# Interface replacements in a minibinder for a Clostridium YetF domain-containing protein

The target is a YetF domain-containing protein from Clostridium.

Target sequence: MVNDIIIDGKIVDKNLKIAGIDKKWLQSELKKKSINNIEEVFYAGVDKNKKLIISKKYPDDFNPENKFGIQ

Starting binder sequence: NMKKWVVEIEVEVDKDEEDLIEELYEENLEEKGDDVELLEVKKKDDEDEATITFVFPIYMDREGIIKFLQELNKKVNEELEEELEQ

Predicted complex (target, then binder):
């Protein structure tokens, strides 16, 4: 089971409680991954063993101005 | 040149489970069938982490990509738990 704990840079407080973790723990784990601001996270989930699944926001990942057709 | 959405996820997983989790992501990605490709899986010999890189089609937006990841990760985790129970 995976609980979604960060969606598009925002914590899902209800799911922290369900997963049995607090914000201090989450911030500490993110810091270990060189993430100092929750807004840097595109998605984060945690399983029942407190294993994290994390996707970080990158400037070019979701920039529609980088889309262009074949010339 | 065409642009695509490249998304990385870092998945904490035990070293002896890395090959299984890669297989589960590959199988479940194929079953969802939405032109999403698995580009790369990086597994480090001495770390309990895998980095999985997906390529999403240009027509998917942020909300669609998040929903896709939520559903995929849930399914893979459920199947991982089932495999480890045996």
């Amino acid at each position: 089971m995976v609980n979604d704990i960060i969606i598009d840079g925002k914590i899902v407080d209800k799911n922290l409680k369900i997963a049995g973790i607090d914000k201090k723990w989450l911030q500490s784990e993110l810091k270990k991954k060189s993430i100092n601001n929750i807004e840097e996270v595109f998605y984060a989930g945690v399983d029942k063993n407190k294993k994290l699944i994390i996707s970080k926001k990158y400037p070019d990942d979701f920039n529609p101005e980088n889309k262009f057709g074949i010339q | 040149n065409m642009k695509k959405w490249v998304v990385e996820i870092e998945v904490e997983v035990d070293k002896d489970e890395e090959d299984l989790i890669e297989e589960l992501y590959e199988e479940n990605l194929e079953e969802k069938g939405d032109d999403v490709e698995l580009l790369e899986v990086k597994k480090k010999d001495d770390e309990d982490e895998a980095t999985i890189t997906f390529v999403f089609p240009i027509y998917m937006d942020r909300e669609g990509i998040i929903k896709f990841l939520q559903e995929l990760n849930k399914k893979v985790n459920e199947e991982l738990e089932e495999e480890l129970e045996q």

All structures, and all judgements of how a replacement affects binding, come from computation and not from measurement.

## The second helix and the strand pairing

Design 1 introduces Q70K into the starting binder, which makes predicted binding much weaker. Q70, in the binder's second helix, donates or accepts a hydrogen bond at target D4 and rests against target D4 and Y43. Lysine might seem a natural partner for aspartate, but the altered binder cannot be placed reliably on the target, so its contacts are unknown. The starting sequence remains the working design.

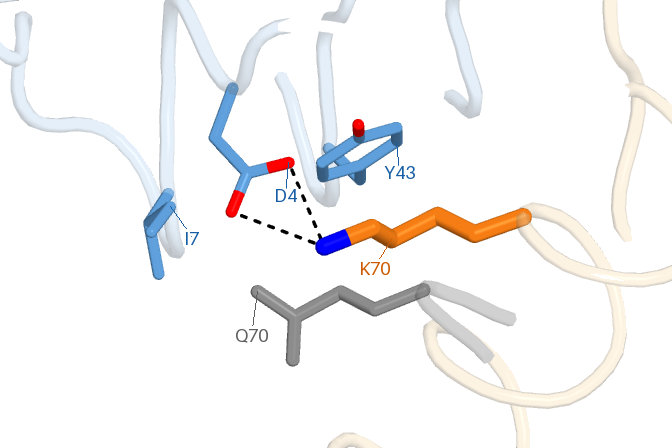
Q70K is shown near target D4, I7 and Y43, with the old side chain in gray, the new one in orange and target residues in blue. Here and below, any dashes link polar atoms that lie close in one sampled model; the text counts only contacts that most of the models share.

Design 2 combines E12D and I66T, and the pair greatly weakens modelled binding. E12, in the binder's first strand, forms a salt bridge with target K33 and pairs its backbone with target L52, while I66 in the second helix lies against target I7 and F42. No dependable complex emerges. A shorter acid may reach the lysine less well, and threonine offers less hydrophobic surface, but the two effects cannot be separated.

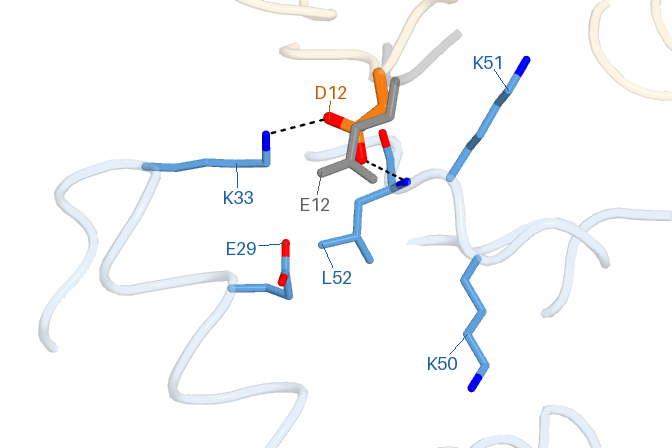
E12D is shown with target E29, K33, K51 and L52.

In design 3, predicted affinity following R62E turns out far lower. R62, in the second helix, forms a salt bridge with target D8 and contacts target F42 and F62, although it also sits near the positive target K57. The new binding geometry is uncertain. Reversing the charge would set an acid beside target D8, which plausibly costs more than any relief of repulsion from the lysine.

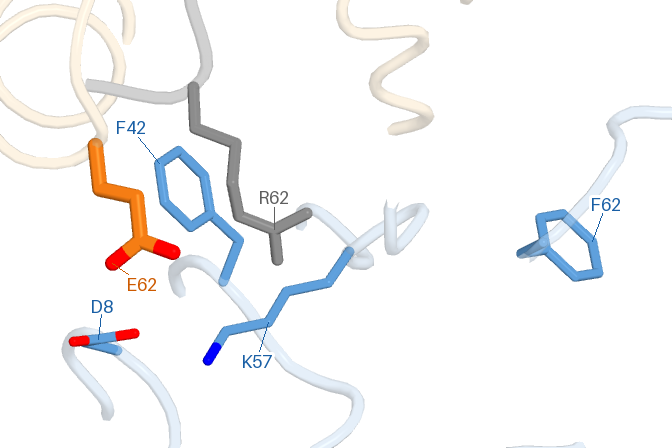
R62E is shown with target D8, F42, K57 and F62.

Design 4 carries I9L, which makes computed binding stronger. This first-strand position contacts target I53 with either side chain, and elsewhere binder K3 loses its contact with target K67. Leucine keeps the size and hydrophobicity of isoleucine but branches farther from the backbone. That shape may fit better, though the contacts alone do not explain the gain. I9L enters the working design.

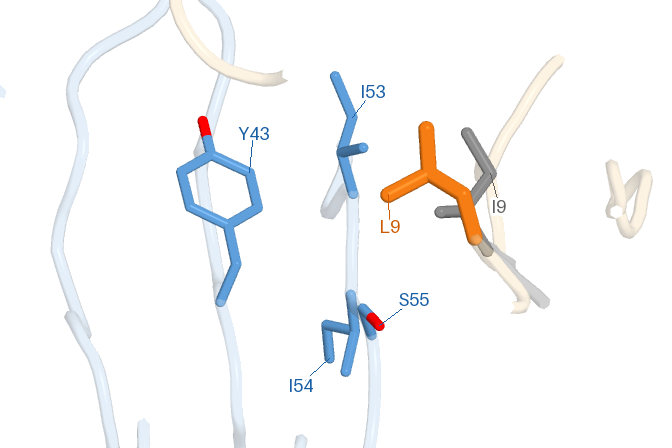
I9L is shown with target Y43, I53, I54 and S55.

## The helical face over target Y43, I53 and the amino terminus

In design 5, N73H sharply weakens predicted binding. N73 projects from the second helix onto target I53, and the histidine variant has no trustworthy placement on the target. One possibility is that the larger, rigid ring does not fit the space that asparagine occupies. The working design keeps N73.

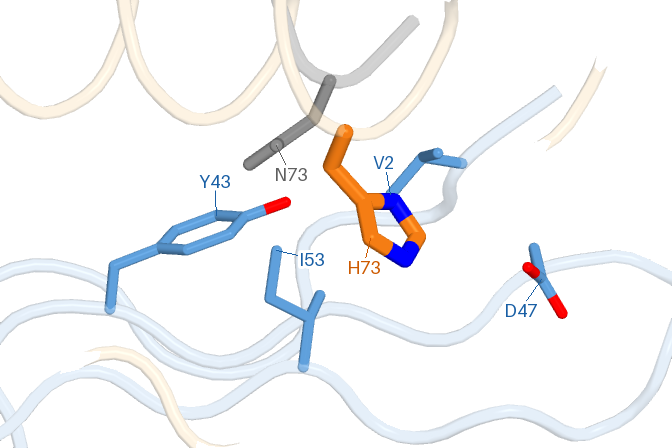
N73H is shown with target V2, Y43, D47 and I53.

Design 6 pairs V11Q with Q70L, and modelled affinity turns out much lower. V11 in the first strand contacts target I53, whereas glutamine there finds no lasting partner. L70 gives up the hydrogen bond to target D4 and settles against target V2, Y43 and I53. The binder also shifts, so that its V6 pairs with the backbone of target Y58 and its L9 leaves target I53. The new hydrophobic contacts apparently fail to offset these losses, although neither replacement can be blamed alone.

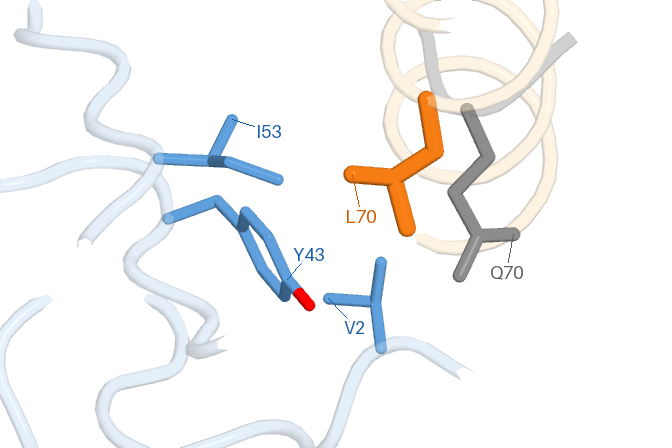
Q70L is shown with target V2, Y43 and I53, with the earlier binder superimposed on the new pose.

In design 7, E81D makes predicted binding essentially no different. E81, in the second helix, hydrogen-bonds to the backbone of target M1 and touches target K48. Aspartate instead forms a salt bridge with that lysine, and binder N77 loses its packing against target M1. The exchange of polar interactions appears roughly even, and E81 stays.

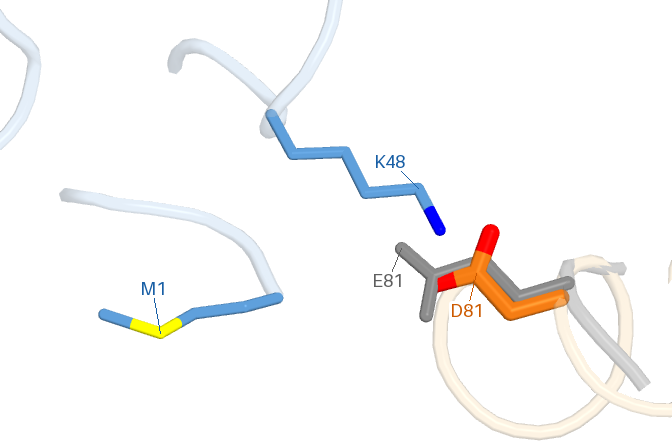
E81D is shown with target M1 and K48.

Design 8 places I65F and L69Y in the second helix, which substantially weakens computed binding. Position 65 retains its contact with target F42. L69 only grazes target F42 and Y43, whereas tyrosine lies against target Y43 and hydrogen-bonds to target S55. Elsewhere, binder W5 leaves target F62, and the salt bridge to target K33 from binder E49 gives way to one from binder E10. Two added rings may crowd this face, but the contacts do not establish a cause. Neither replacement is kept.

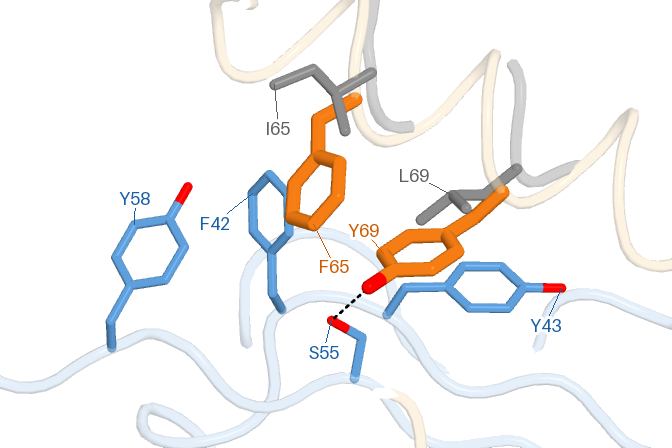
L69Y and I65F are shown with target F42, Y43, S55 and Y58.

## The first strand and its surroundings

In design 9, expected affinity following V11N turns out lower. Asparagine still reaches target I53, and binder Q70 gains a contact with target Y43. The likely difficulty is chemical: a polar amide is a poorer partner for isoleucine than valine is, and asparagine is less inclined to form a strand.

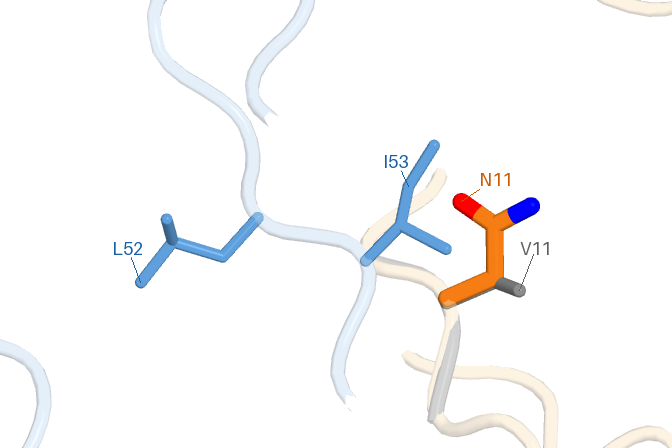
V11N is shown with target L52 and I53.

Design 10 combines E10I and L69F, which together make predicted binding stronger. Position 10 keeps its backbone hydrogen bonding with target I54, now with a branched side chain that favors strand conformations. In the second helix, F69 makes a definite contact with target Y43, which leucine only skims. A steadier strand, better aromatic packing or both could account for the gain. Both replacements join I9L in the working design.

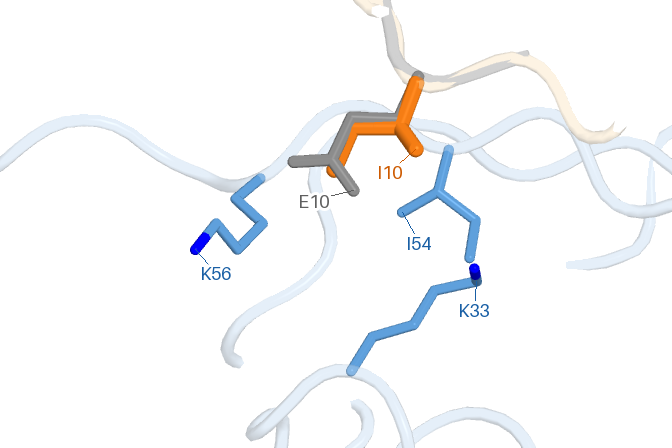
E10I is shown with target K33, I54 and K56.

In design 11, V11A weakens modelled binding. Valine rests on target I53, while alanine scarcely reaches target L52 or I53. Together with V11N, this suggests that position 11 needs both nonpolar character and enough bulk to meet the target strand.

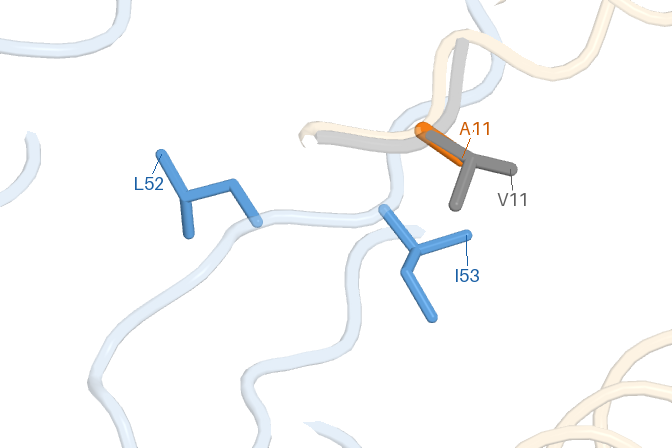
V11A is shown with target L52 and I53.

In design 12, computed affinity following E12L is lower. Leucine preserves the backbone pairing with target L52 and the contacts with target K33, K51 and L52, and binder F69 gains a contact with target F42. Lost are the salt bridge to target K33 and the additional hydrogen bond to the backbone of target L52. In this binding geometry, those polar interactions seem worth the cost of holding an acid near target E29.

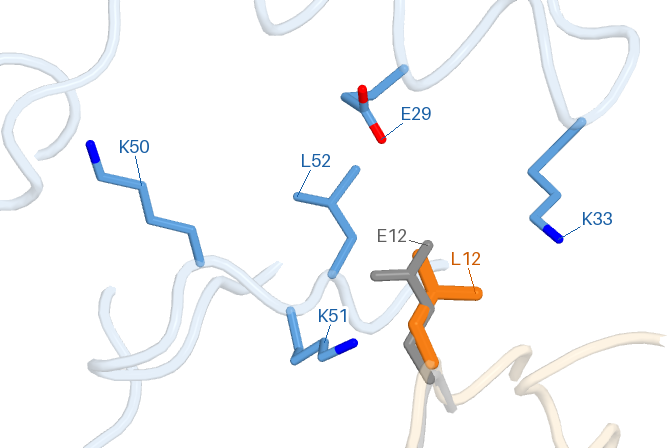
E12L is shown with target E29, K33, K51 and L52.

Design 13 carries T51E, which makes no appreciable difference to predicted binding. Position 51 lies in the binder's third strand, and neither threonine nor glutamate maintains contact with the target, which fits the neutral result. The replacement is not carried forward.

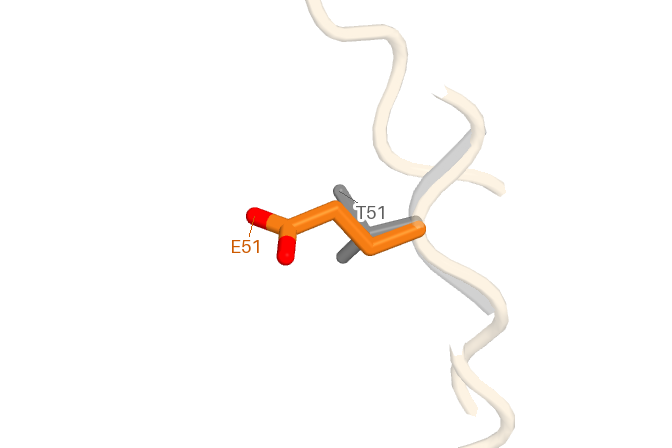
T51E is shown with no target residue near enough to be drawn.

Design 14 joins K3N with V11A, and the combination greatly weakens predicted binding. K3, in a binder loop, forms a salt bridge with target E65 in the working design, whereas asparagine here has no stable partner. A11 again falls short of firm contact with target I53, while binder F69 gains a contact with target F42. The drop is larger than with V11A alone, so the loop interaction may matter when strand packing is already weakened.

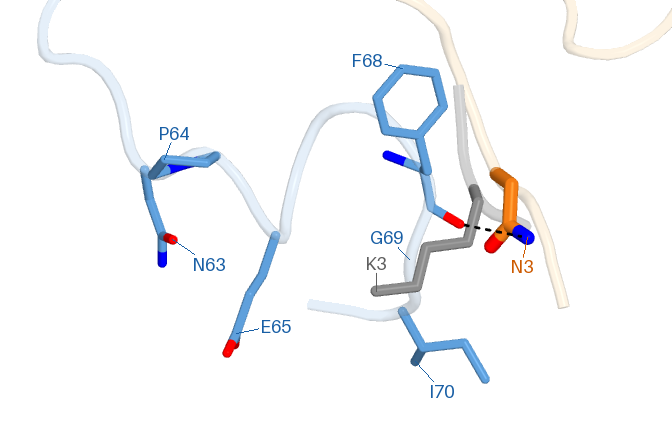
K3N is shown with target P64, E65, F68 and I70.

Design 15 has K3N alone, and modelled affinity turns out about unchanged. The salt bridge to target E65 disappears, but this time asparagine lies against target F68. The bridge thus appears dispensable while binder V11 is intact, a reminder that a replacement's cost can depend on its companions. The working design retains K3.

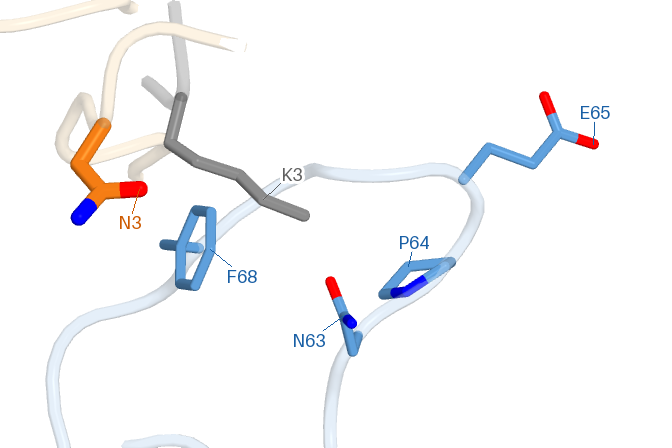
K3N is shown with target N63, P64, E65 and F68.

Design 16 introduces V6L and E12V in the first strand, leaving predicted binding much the same. L6 keeps valine's contact with target F68 and adds packing and backbone pairing with target Y58. V12 stays paired with target L52 but lacks the salt bridge to target K33. The binder shifts, bringing its W5 and V7 onto target F42, while its E8, L9 and E49 lose their interactions with target S55, I53 and K33, respectively. Gains near position 6 may balance the losses, though neither replacement is tested alone. The working design is unchanged.

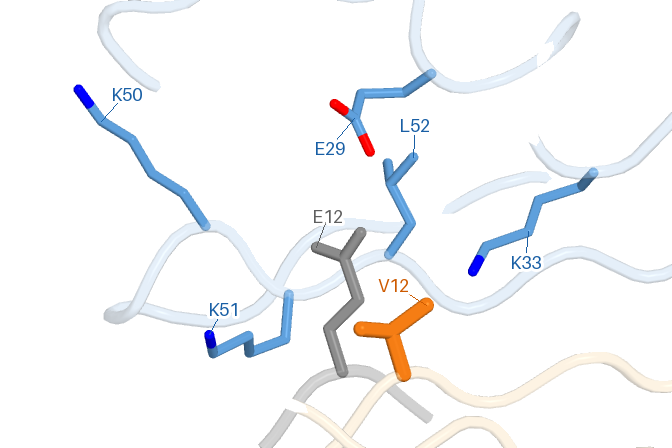
E12V is shown with target E29, K33, K51 and L52.

## The helical face over target D4 and I7

In design 17, I66Q severely weakens computed binding. Glutamine contacts target I7 and F42 just as isoleucine does, and new contacts appear from binder L9 and F69 to target S55 and from binder I10 to target K33. The probable penalty is the burial of a polar amide against hydrophobic side chains with no hydrogen-bond partner. The result of design 2, which includes I66T, is consistent with this reading.

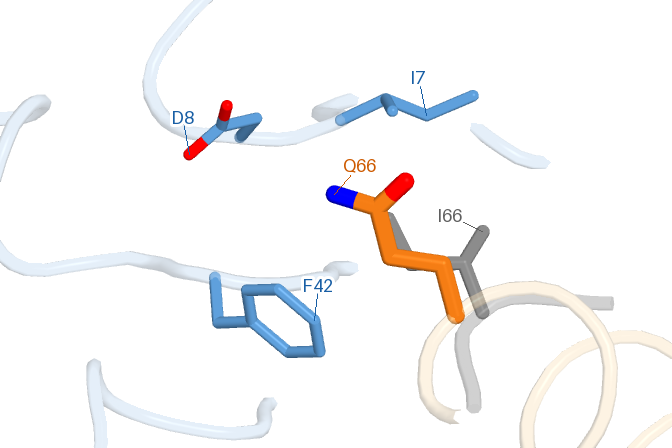
I66Q is shown with target I7, D8 and F42.

Design 18 applies Q70K to the current working design, and predicted affinity turns out far lower. Here lysine forms a salt bridge with target D4 in place of glutamine's hydrogen bond and also touches target Y43. Other contacts appear, including backbone pairing between binder E8 and target K56, but binder I66 loses target I7. The longer, charged side chain may disturb the seating of the helix by more than the salt bridge repays.

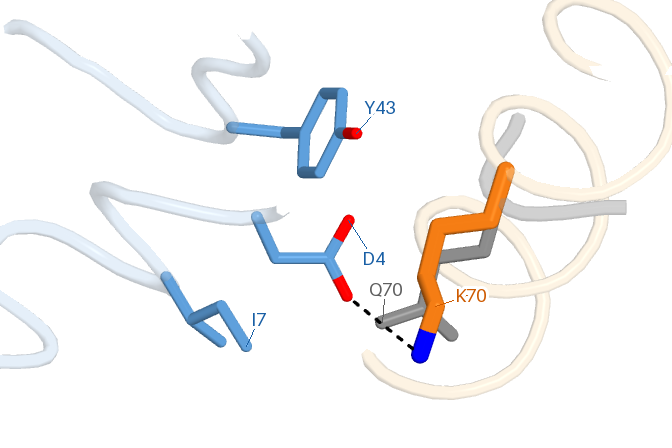
Q70K is shown with target D4, I7 and Y43.

Design 19 combines K4F and Q70R, which makes modelled binding weaker. Loop position 4 only brushes target P64 with either side chain. Arginine, like lysine, forms a salt bridge with target D4 and contacts target Y43. Binder L9 and I10 gain contacts, but binder F69 loses target Y43 and binder E81 loses target K48. Arginine may compete with F69 for the tyrosine, although its effect is not isolated from that of K4F. Neither replacement is adopted.

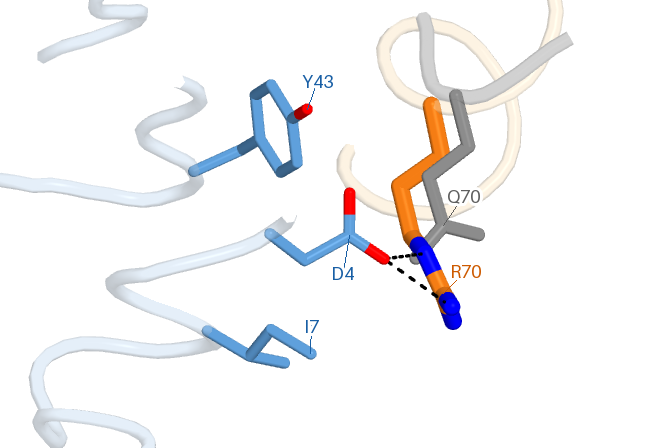
Q70R is shown with target D4, I7 and Y43.

## The whole interface

The best design overall is design 10, which carries I9L, E10I and L69F. It is predicted to bind far better than the starting binder, and its interface is modelled with confidence.

Final binder sequence: NMKKWVVELIVEVDKDEEDLIEELYEENLEEKGDDVELLEVKKKDDEDEATITFVFPIYMDREGIIKFFQELNKKVNEELEEELEQ

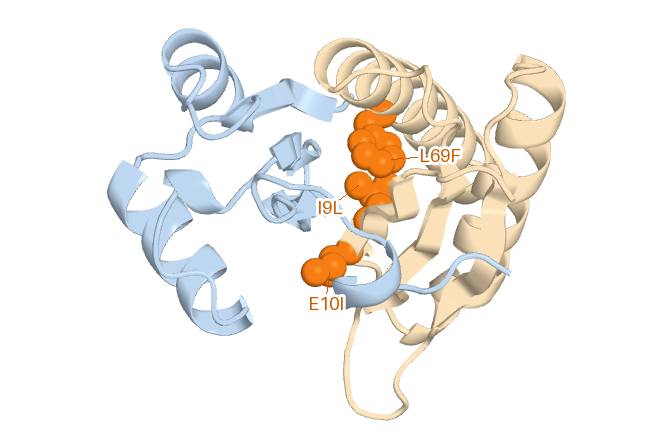
The final complex is shown with the target in pale blue, the binder in pale orange and the side chains from I9L, E10I and L69F as orange spheres.

The predictions favor a binder whose first strand hydrogen-bonds along target L52 to S55 and presents hydrophobic side chains to target I53. Leucine is preferred to isoleucine at binder position 9, and valine to smaller or polar residues at position 11. Glutamate at position 12 supplies a salt bridge to target K33, and its removal is tolerated only alongside V6L, in a shifted complex. Isoleucine at position 10 and phenylalanine at position 69 are favored as a pair, with their separate shares unknown.

On the second helix, the predictions favor hydrophobic cover for target I7, F42 and Y43 from binder I65, I66 and F69. Around this patch they favor arginine at position 62 opposite target D8, neutral glutamine at position 70 opposite target D4, and compact asparagine at position 73 against target I53. Binder positions 3, 51 and 81 each tolerate the single replacement tried. The predictions argue against an acid at position 62, a polar residue at 66, a positive charge at 70, histidine at 73, and phenylalanine at 65 combined with tyrosine at 69. An added contact or salt bridge does not by itself improve predicted binding, which appears to depend more on side chains whose size and polarity suit the target's hydrophobic surface.